# Shaping a minibinder for an HTH ArsR-type domain-containing protein

The target is an HTH ArsR-type domain-containing protein from Pseudomonadota, possibly a single domain of it: MTFRKTISSDIAQCSTSSHGAATDVLALSQSDVAVLAETFRLLGDQSRLKILLHCMRGSVAVGDIADSLDLSQSLVSHHLRLLRGARLVRGERQSKHIFYGIADQHVSQVLQDMASHISEDRSDD

The starting design is a helical minibinder of 76 residues: SEADAAIERIFEEYIEAYPEYRELLEEMREEYLEMRAAGASLEEIVALFDRYFKRFGGDLEELFGELYEVLEAEQQ

Predicted structure:
């Protein structure tokens, strides 16, 4: 927790440009590119990616994800913490549990586009 | 090791912050340290974390995330 807060604060201070960087990928700052690279690196773990894809179905608790994917609950919780820190999922506390869903439509659209991409390259279905 | 020192500090912080879980946290810390001293595999440590995760009943989820982060950093 402590190390991530410090790093995030430093990065945010460096990338205070007022240009709409999200619309021009060639204008991204070096710090924005580093954040983007780390985001995609996090997607490279198969278990973590399965958890993220499961969150596209709606808000779910750790126990339901773990049961559905046949994964350890503590490991699922860990992966969700990483995904939340990268703003790929959003957590909402309801009573004693946190429910996780996709952070926004941009994240879900990237995942859907890449899934379509790999499916369109298959010519023998 | 630096990982062991970080893990100890994490347990100390949670024990201080959550006195209602003090006994359970101290039990977990002792078992974790014994497994580390015995050279337990990552798979064995994950099983330990999962057993205690269930005993916490959904509480303190962030504890396990912090513990896993230290272990992942050590694996690099």
């Amino acid at each position: 927790m402590t190390f991530r807060k410090t790093i995030s604060s430093d990065i945010a201070q460096c990338s205070t440009s007022s240009h709409g960087a999200a619309t021009d990928v060639l204008a991204l700052s070096q710090s924005d590119v580093a954040v983007l690279a780390e985001t995609f690196r996090l997607l490279g773990d198969q278990s973590r990616l399965k958890i993220l894809l499961h969150c596209m179905r709606g808000s779910v608790a750790v126990g339901d994800i773990a049961d559905s994917l046949d994964l350890s609950q503590s490991l699922v919780s860990h992966h969700l913490r990483l995904l939340r820190g990268a703003r790929l999922v959003r957590g909402e506390r309801q009573s004693k549990h946190i429910f996780y869903g996709i952070a926004d439509q941009h994240v879900s659209q990237v995942l859907q586009d890449m899934a379509s991409h790999i499916s369109e390259d298959r010519s023998d279905d | 090791s630096e990982a062991d020192a970080a893990i100890e500090r994490i347990f100390e912080e949670y024990i201080e912050a959550y006195p209602e879980y003090r006994e359970l946290l101290e039990e977990m810390r002792e078992e974790y340290l014994e497994m580390r001293a015995a050279g337990a595999s990552l798979e064995e440590i994950v099983a330990l974390f999962d057993r205690y995760f269930k005993r916490f009943g959904g509480d303190l989820e962030e504890l396990f995330g912090e513990l896993y982060e230290v272990l992942e950093a050590e694996q690099q």

All structures and binding changes described here are computed, and none has been checked by experiment.

## The site

The starting design sits on a mostly helical stretch of the target, from S72 to R81. From binder helix 3, D50 hydrogen-bonds to target S72 and to the backbone of target Q73 and S74, while F53 rests against target V62, Q73, S74 and S77.

From binder helix 4, the backbone of E61 hydrogen-bonds to target S77, F64 leans on target S74, and E66 forms a salt bridge with target R81. Binder Y68 covers target S74, L75 and H78 and hydrogen-bonds to that serine, and binder E72 hydrogen-bonds to target H78.

Every mutation is in the binder. Each variant is made from, and compared with, the parent sequence, meaning the best design so far.

## Helices 3 and 4 across the site

The computed result for F53→H with D59→E is weaker binding to the target. In the parent sequence, F53 lies against target V62 and the nearby helix, whereas D59 only grazes target K96. Losing the phenyl ring is the likelier cause, but the variant has no reliable bound model to show it.

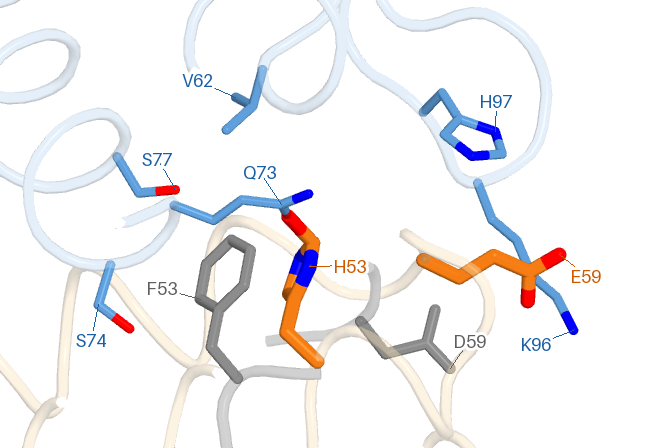
F53→H and D59→E near target V62, Q73, S77 and K96, with old side chains in gray, new ones in orange and target residues in blue. In every panel, a dashed line is a polar contact in that particular model; the text follows the consensus of the predictions, so the two can differ.

E62→D with E69→Q is predicted to be about binding-neutral. Binder position 62 goes from brushing target R81 to forming a salt bridge with it, and position 69 stays in marginal contact around target H78 and L82. The new bridge brings no evident net benefit, and the parent sequence stays.

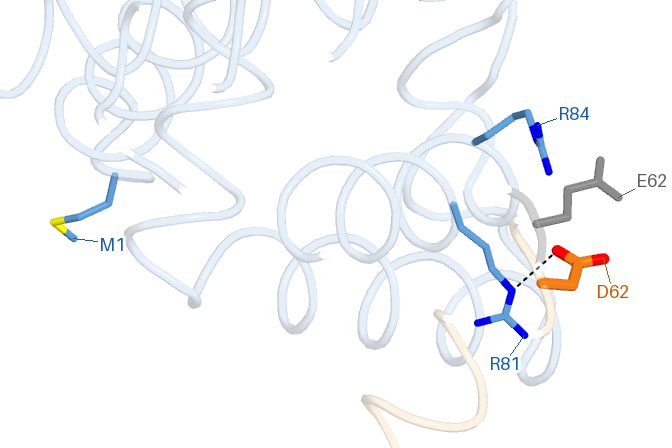
E62→D beside target R81 and R84.

For F53→Y, F64→V and E72→R together, predicted affinity shows a decline from the parent sequence. The mutations add a hydroxyl to the ring near target V62, shrink the side chain on target S74, and reverse the charge next to target H78. Any of these could matter, and the new contacts cannot be placed with confidence.

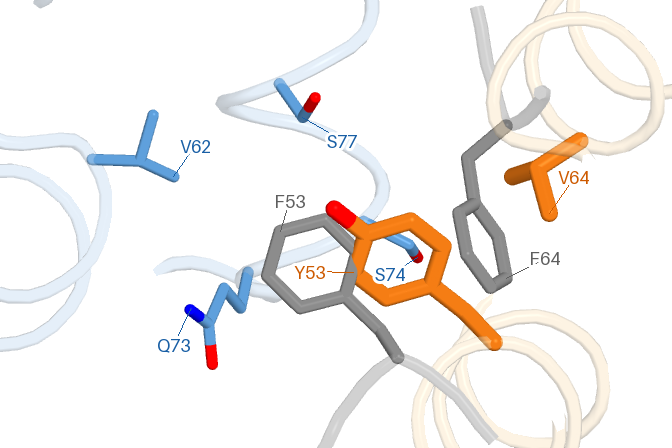
F53→Y and F64→V with target V62, Q73, S74 and S77.

In silico, D59→E with E62→D should lower affinity for the target. Both mutations preserve charge, and the original side chains only skim target K96 and R81, respectively. No dependable complex emerges, and the old contacts do not explain the loss.

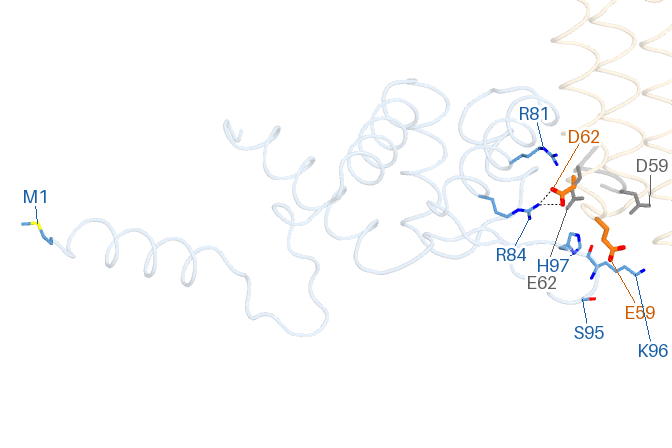
E62→D and D59→E near target R81, R84 and K96.

As a result of D59→M, Y68→H and E72→L, predicted affinity decreases. Histidine offers less surface than tyrosine for covering target S74, L75 and H78, and a leucine side chain cannot keep the hydrogen bond to target H78. These are plausible costs, though the variant's placement is uncertain and no mutation is isolated.

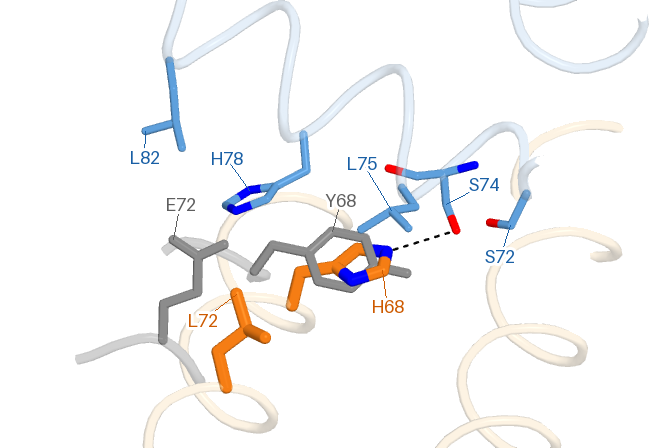
Y68→H and E72→L against target S74, L75, H78 and L82.

Weaker binding is computed for D50→N, E62→D and E72→L together. Binder D50 meets the target backbone where a helix begins, a setting that generally suits a negative charge. Neutral asparagine may serve less well, but the bond from binder E72 to target H78 is also given up, and the new interface is unresolved.

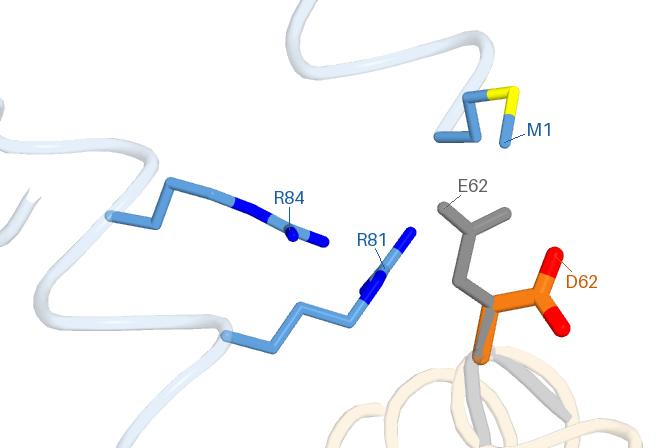
E62→D near target R81 and R84, with the variant laid onto the parent's pose.

## The surface around target V62, S74 and S77

F53→H alone is a predicted loss for binding. A smaller, more polar ring replaces the phenyl group lying on target V62, Q73, S74 and S77, and the binder no longer settles into a clear position. This parent sequence appears to depend on the phenylalanine's packing.

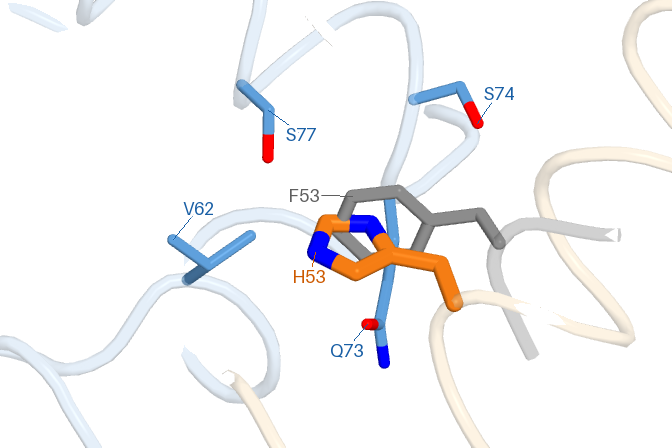
F53→H among target V62, Q73, S74 and S77.

For F53→L, the affinity prediction is a decline from the parent sequence. Leucine is hydrophobic but lacks the flat face that phenylalanine presents to the target, and it yields no trustworthy bound structure. Hydrophobicity alone seems insufficient here.

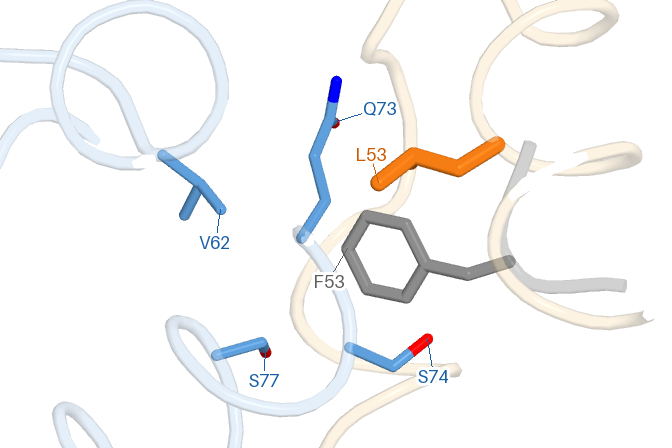
F53→L among target V62, Q73, S74 and S77.

In silico, E61→K should reduce affinity. Binder E61 bonds to target S77 through its backbone, which lysine could also do, so that contact does not explain the result. A long, positive side chain may be unwelcome on this arginine-bearing face, although there is no firm model of where it goes.

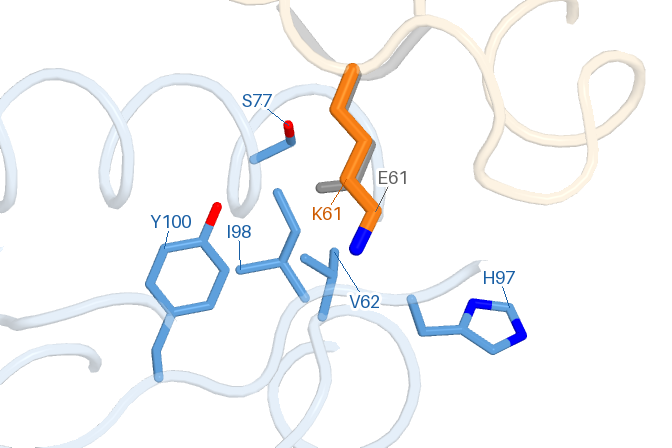
E61→K near target V62, S77 and Y100, with the variant overlaid on the parent's pose.

With F49→N, E66→W and Y68→N, modelled affinity decreases. Binder F49 hardly reaches target S74, but E66 pairs with target R81 and Y68 spreads over target S74, L75 and H78. Removing that charge and that ring could each hurt, and a polar residue at 49 might disturb the binder's fold. How the variant would sit remains unclear.

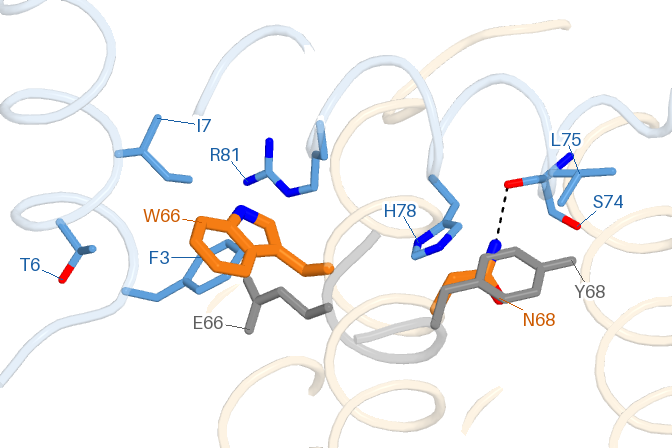
Y68→N and E66→W with target S74, L75, H78 and R81.

The computed result for E34→R, F53→H and E61→D together is tighter binding. Binder position 34, in helix 2, has no lasting target contact before or after. Binder H53 trades the broad packing of phenylalanine for a hydrogen bond and packing with target Q73. Binder D61 keeps the backbone bond to target S77, and now also rests on target V62 and hydrogen-bonds to target Y100.

Contacts shift elsewhere too. Binder K54 meets target Q73, binder G58 makes a backbone-to-backbone hydrogen bond with target K96, and binder D59 forms a salt bridge with target R93, while binder Y68 loses its hydrogen bond to target S74. Because F53→H alone is unfavorable, the gain appears to need one or both companions. E61→D is the natural candidate, though it is never tested alone. This variant becomes the parent sequence.

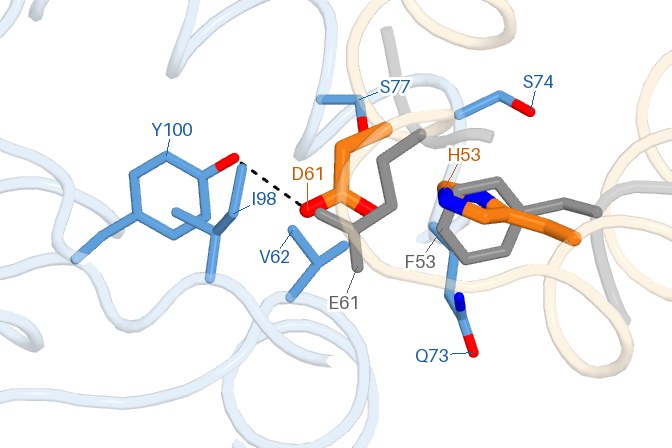
F53→H and E61→D with target V62, Q73, S77 and Y100.

## Helix 4 and the target's arginines

E62→D is a predicted gain for binding. In the current parent sequence, E62 lies against target R81 and forms salt bridges with target R81 and R84. Aspartate keeps the packing and only the bridge to R84, so the contacts alone do not explain the gain. The shorter side chain may fit the rearranged interface better, which would be consistent with the lack of benefit in earlier combinations. The mutation is carried forward.

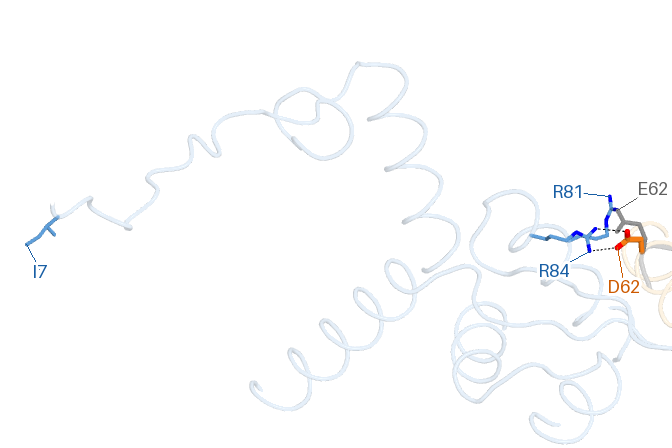
E62→D with target I7, R81 and R84.

For F49→H with G65→H, predicted affinity shows a steep decline from the parent sequence. Binder F49 has only glancing contact with target S74, and binder G65 lightly touches target S74, S77, H78 and R81. A glycine facing a helix often marks a spot with little room, so histidine may force the partners apart. This remains an inference, since both positions change and no convincing complex results.

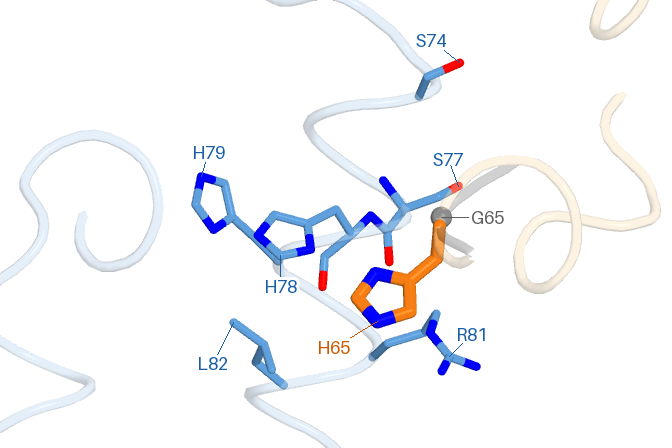
G65→H facing target S74, S77, H78 and R81, with the variant placed in the parent's pose.

In silico, D59→E with E72→M should raise affinity for the target. Binder E59 retains the salt bridge to target R93, while binder position 72 goes from a faint contact with target H78 to none that persists. The longer acid may reach R93 more comfortably, a pairing absent from the starting design, where variants containing D59→E fare worse. The methionine could also contribute, and both mutations join the parent sequence.

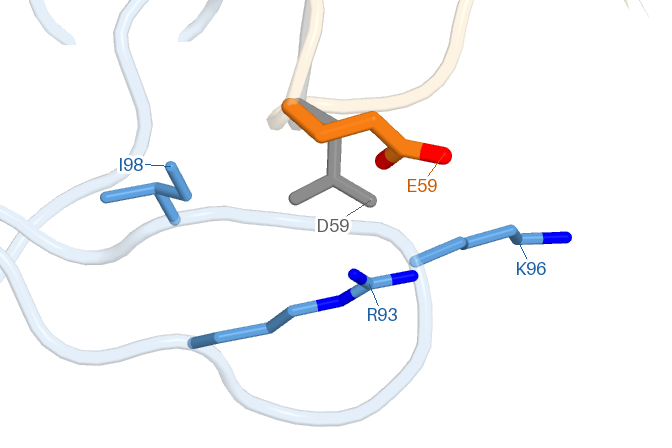
D59→E with target R93, K96 and I98.

## The target helix from Q73 to R84

As a result of K54→E, expected affinity decreases. Glutamate still hydrogen-bonds to target Q73, as lysine does, but neighboring binder H53 loses its own bond to that glutamine. The charge reversal may unsettle the arrangement around Q73, and a new salt bridge between binder E66 and target R81 does not make up for it.

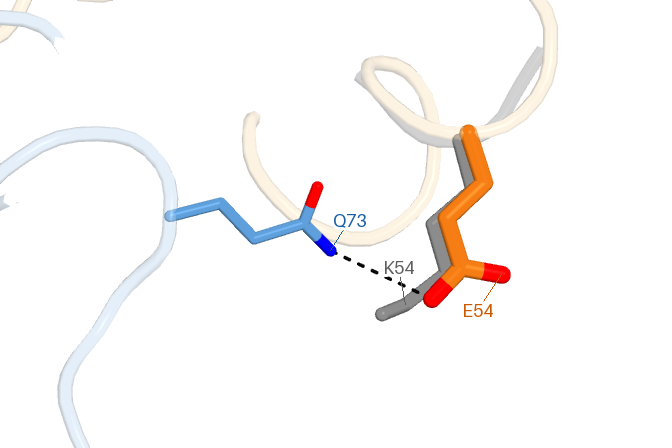
K54→E beside target Q73.

Much weaker binding is computed for D62→G. Glycine has no side chain to lie against target R81 or pair with target R84, and the variant finds no well-defined position on the target. Its flexibility may also destabilize binder helix 4.

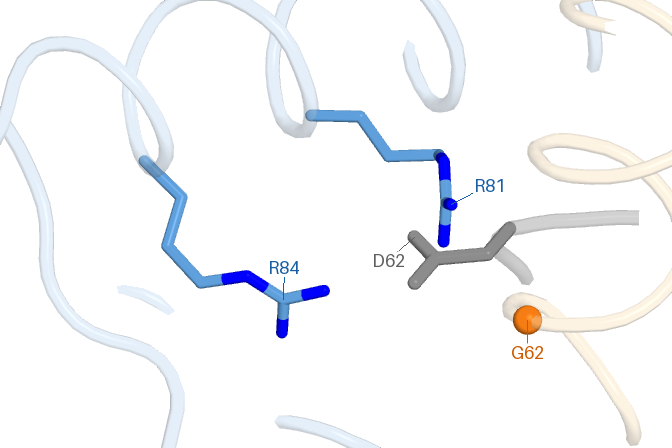
D62→G beside target R81 and R84.

E69→K is a large predicted loss for binding. Both side chains rest on target H78, but lysine loses the salt bridge to target R81 and probably repels that arginine. The earlier tolerance of E69→Q fits this reading, since glutamine is uncharged and the starting design lacks this bridge.

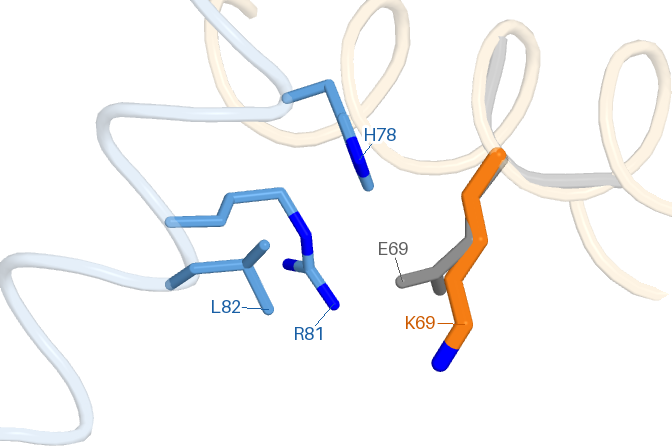
E69→K with target H78, R81 and L82.

For H53→T with K54→Y, the affinity prediction is a sharp decline from the parent sequence. Binder T53 still touches and hydrogen-bonds to target Q73 but no longer reaches target V62, as H53 does in this parent. Binder Y54 gives up lysine's bond to Q73 and finds no stable replacement. Binder D50 also loses its bond to the Q73 backbone, while binder E66 gains a bridge to target R81. A looser grip on the start of the target helix is the likely cause.

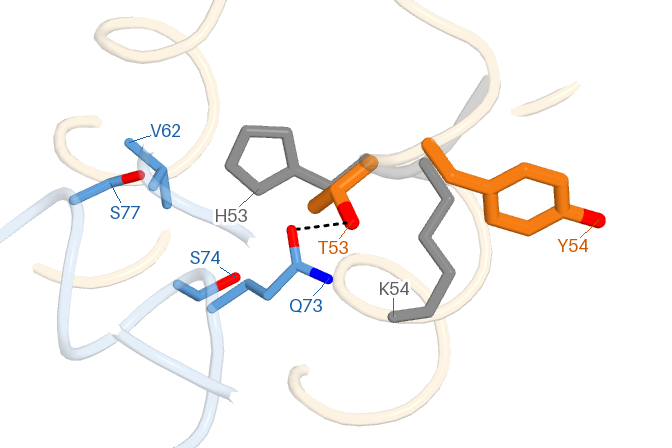
H53→T and K54→Y with target V62, Q73, S74 and S77.

In silico, D61→I, F64→L and G65→L together should greatly lower affinity. Isoleucine cannot make the side-chain hydrogen bond to target Y100, leucine at 64 removes the ring on target S74, and leucine at 65 adds bulk close to the target helix. Crowding would agree with the earlier variant containing G65→H, but there is no credible bound model and the effects cannot be separated.

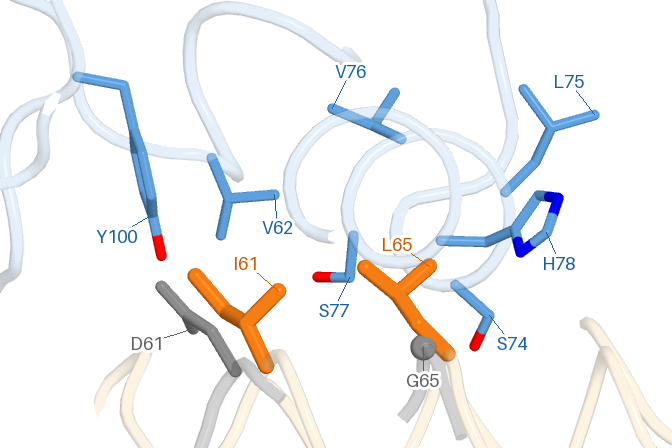
D61→I and G65→L near target V62, S77, H78 and Y100, with the variant superposed on the parent's pose.

## The whole interface

The best design carries E34→R, F53→H, D59→E, E61→D, E62→D and E72→M. It is predicted to bind far better than the starting design, and its interface is modelled with confidence.

Its sequence is: SEADAAIERIFEEYIEAYPEYRELLEEMREEYLRMRAAGASLEEIVALFDRYHKRFGGELDDLFGELYEVLMAEQQ

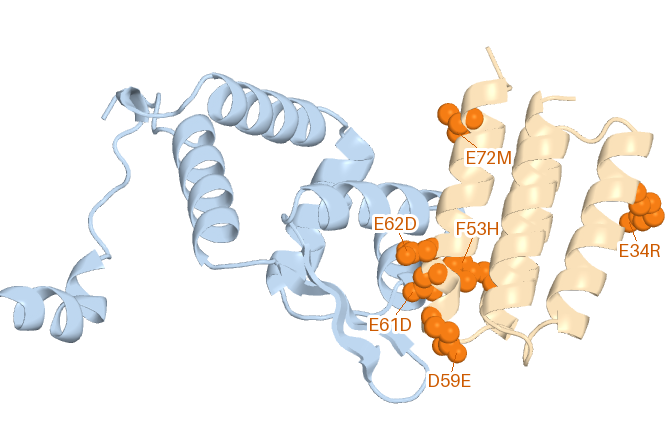
The final complex, with the target in pale blue, the binder in pale orange and side chains that differ from the start as orange spheres.

The predictions favor a polar grip on the start of the target helix. Binder D50 bonds to target S72, S74 and the nearby backbone, while binder H53 and K54 both bond to target Q73. Position 53 appears to need a ring that also reaches target V62, with histidine favored only in designs that also carry R34 and D61.

Along binder helix 4, they favor acidic side chains: E59 for target R93, D61 for target Y100, D62 for target R84 and E69 for target R81. Length matters as well as charge, most clearly at position 62. Backbone bonds from binder G58 to target K96 and from binder D61 to target S77 accompany these pairings. The aromatic binder residues F64 and Y68 cover the patch formed by target S74, L75 and H78, with binder G65 leaving room, although the evidence for these positions comes only from combined mutations.

The predictions argue against lysine at binder positions 61 and 69, glutamate at 54, glycine at 62 and, probably, bulk at 65. They also favor retesting conservative mutations once the interface shifts, because the same substitution can fare differently in a new parent sequence.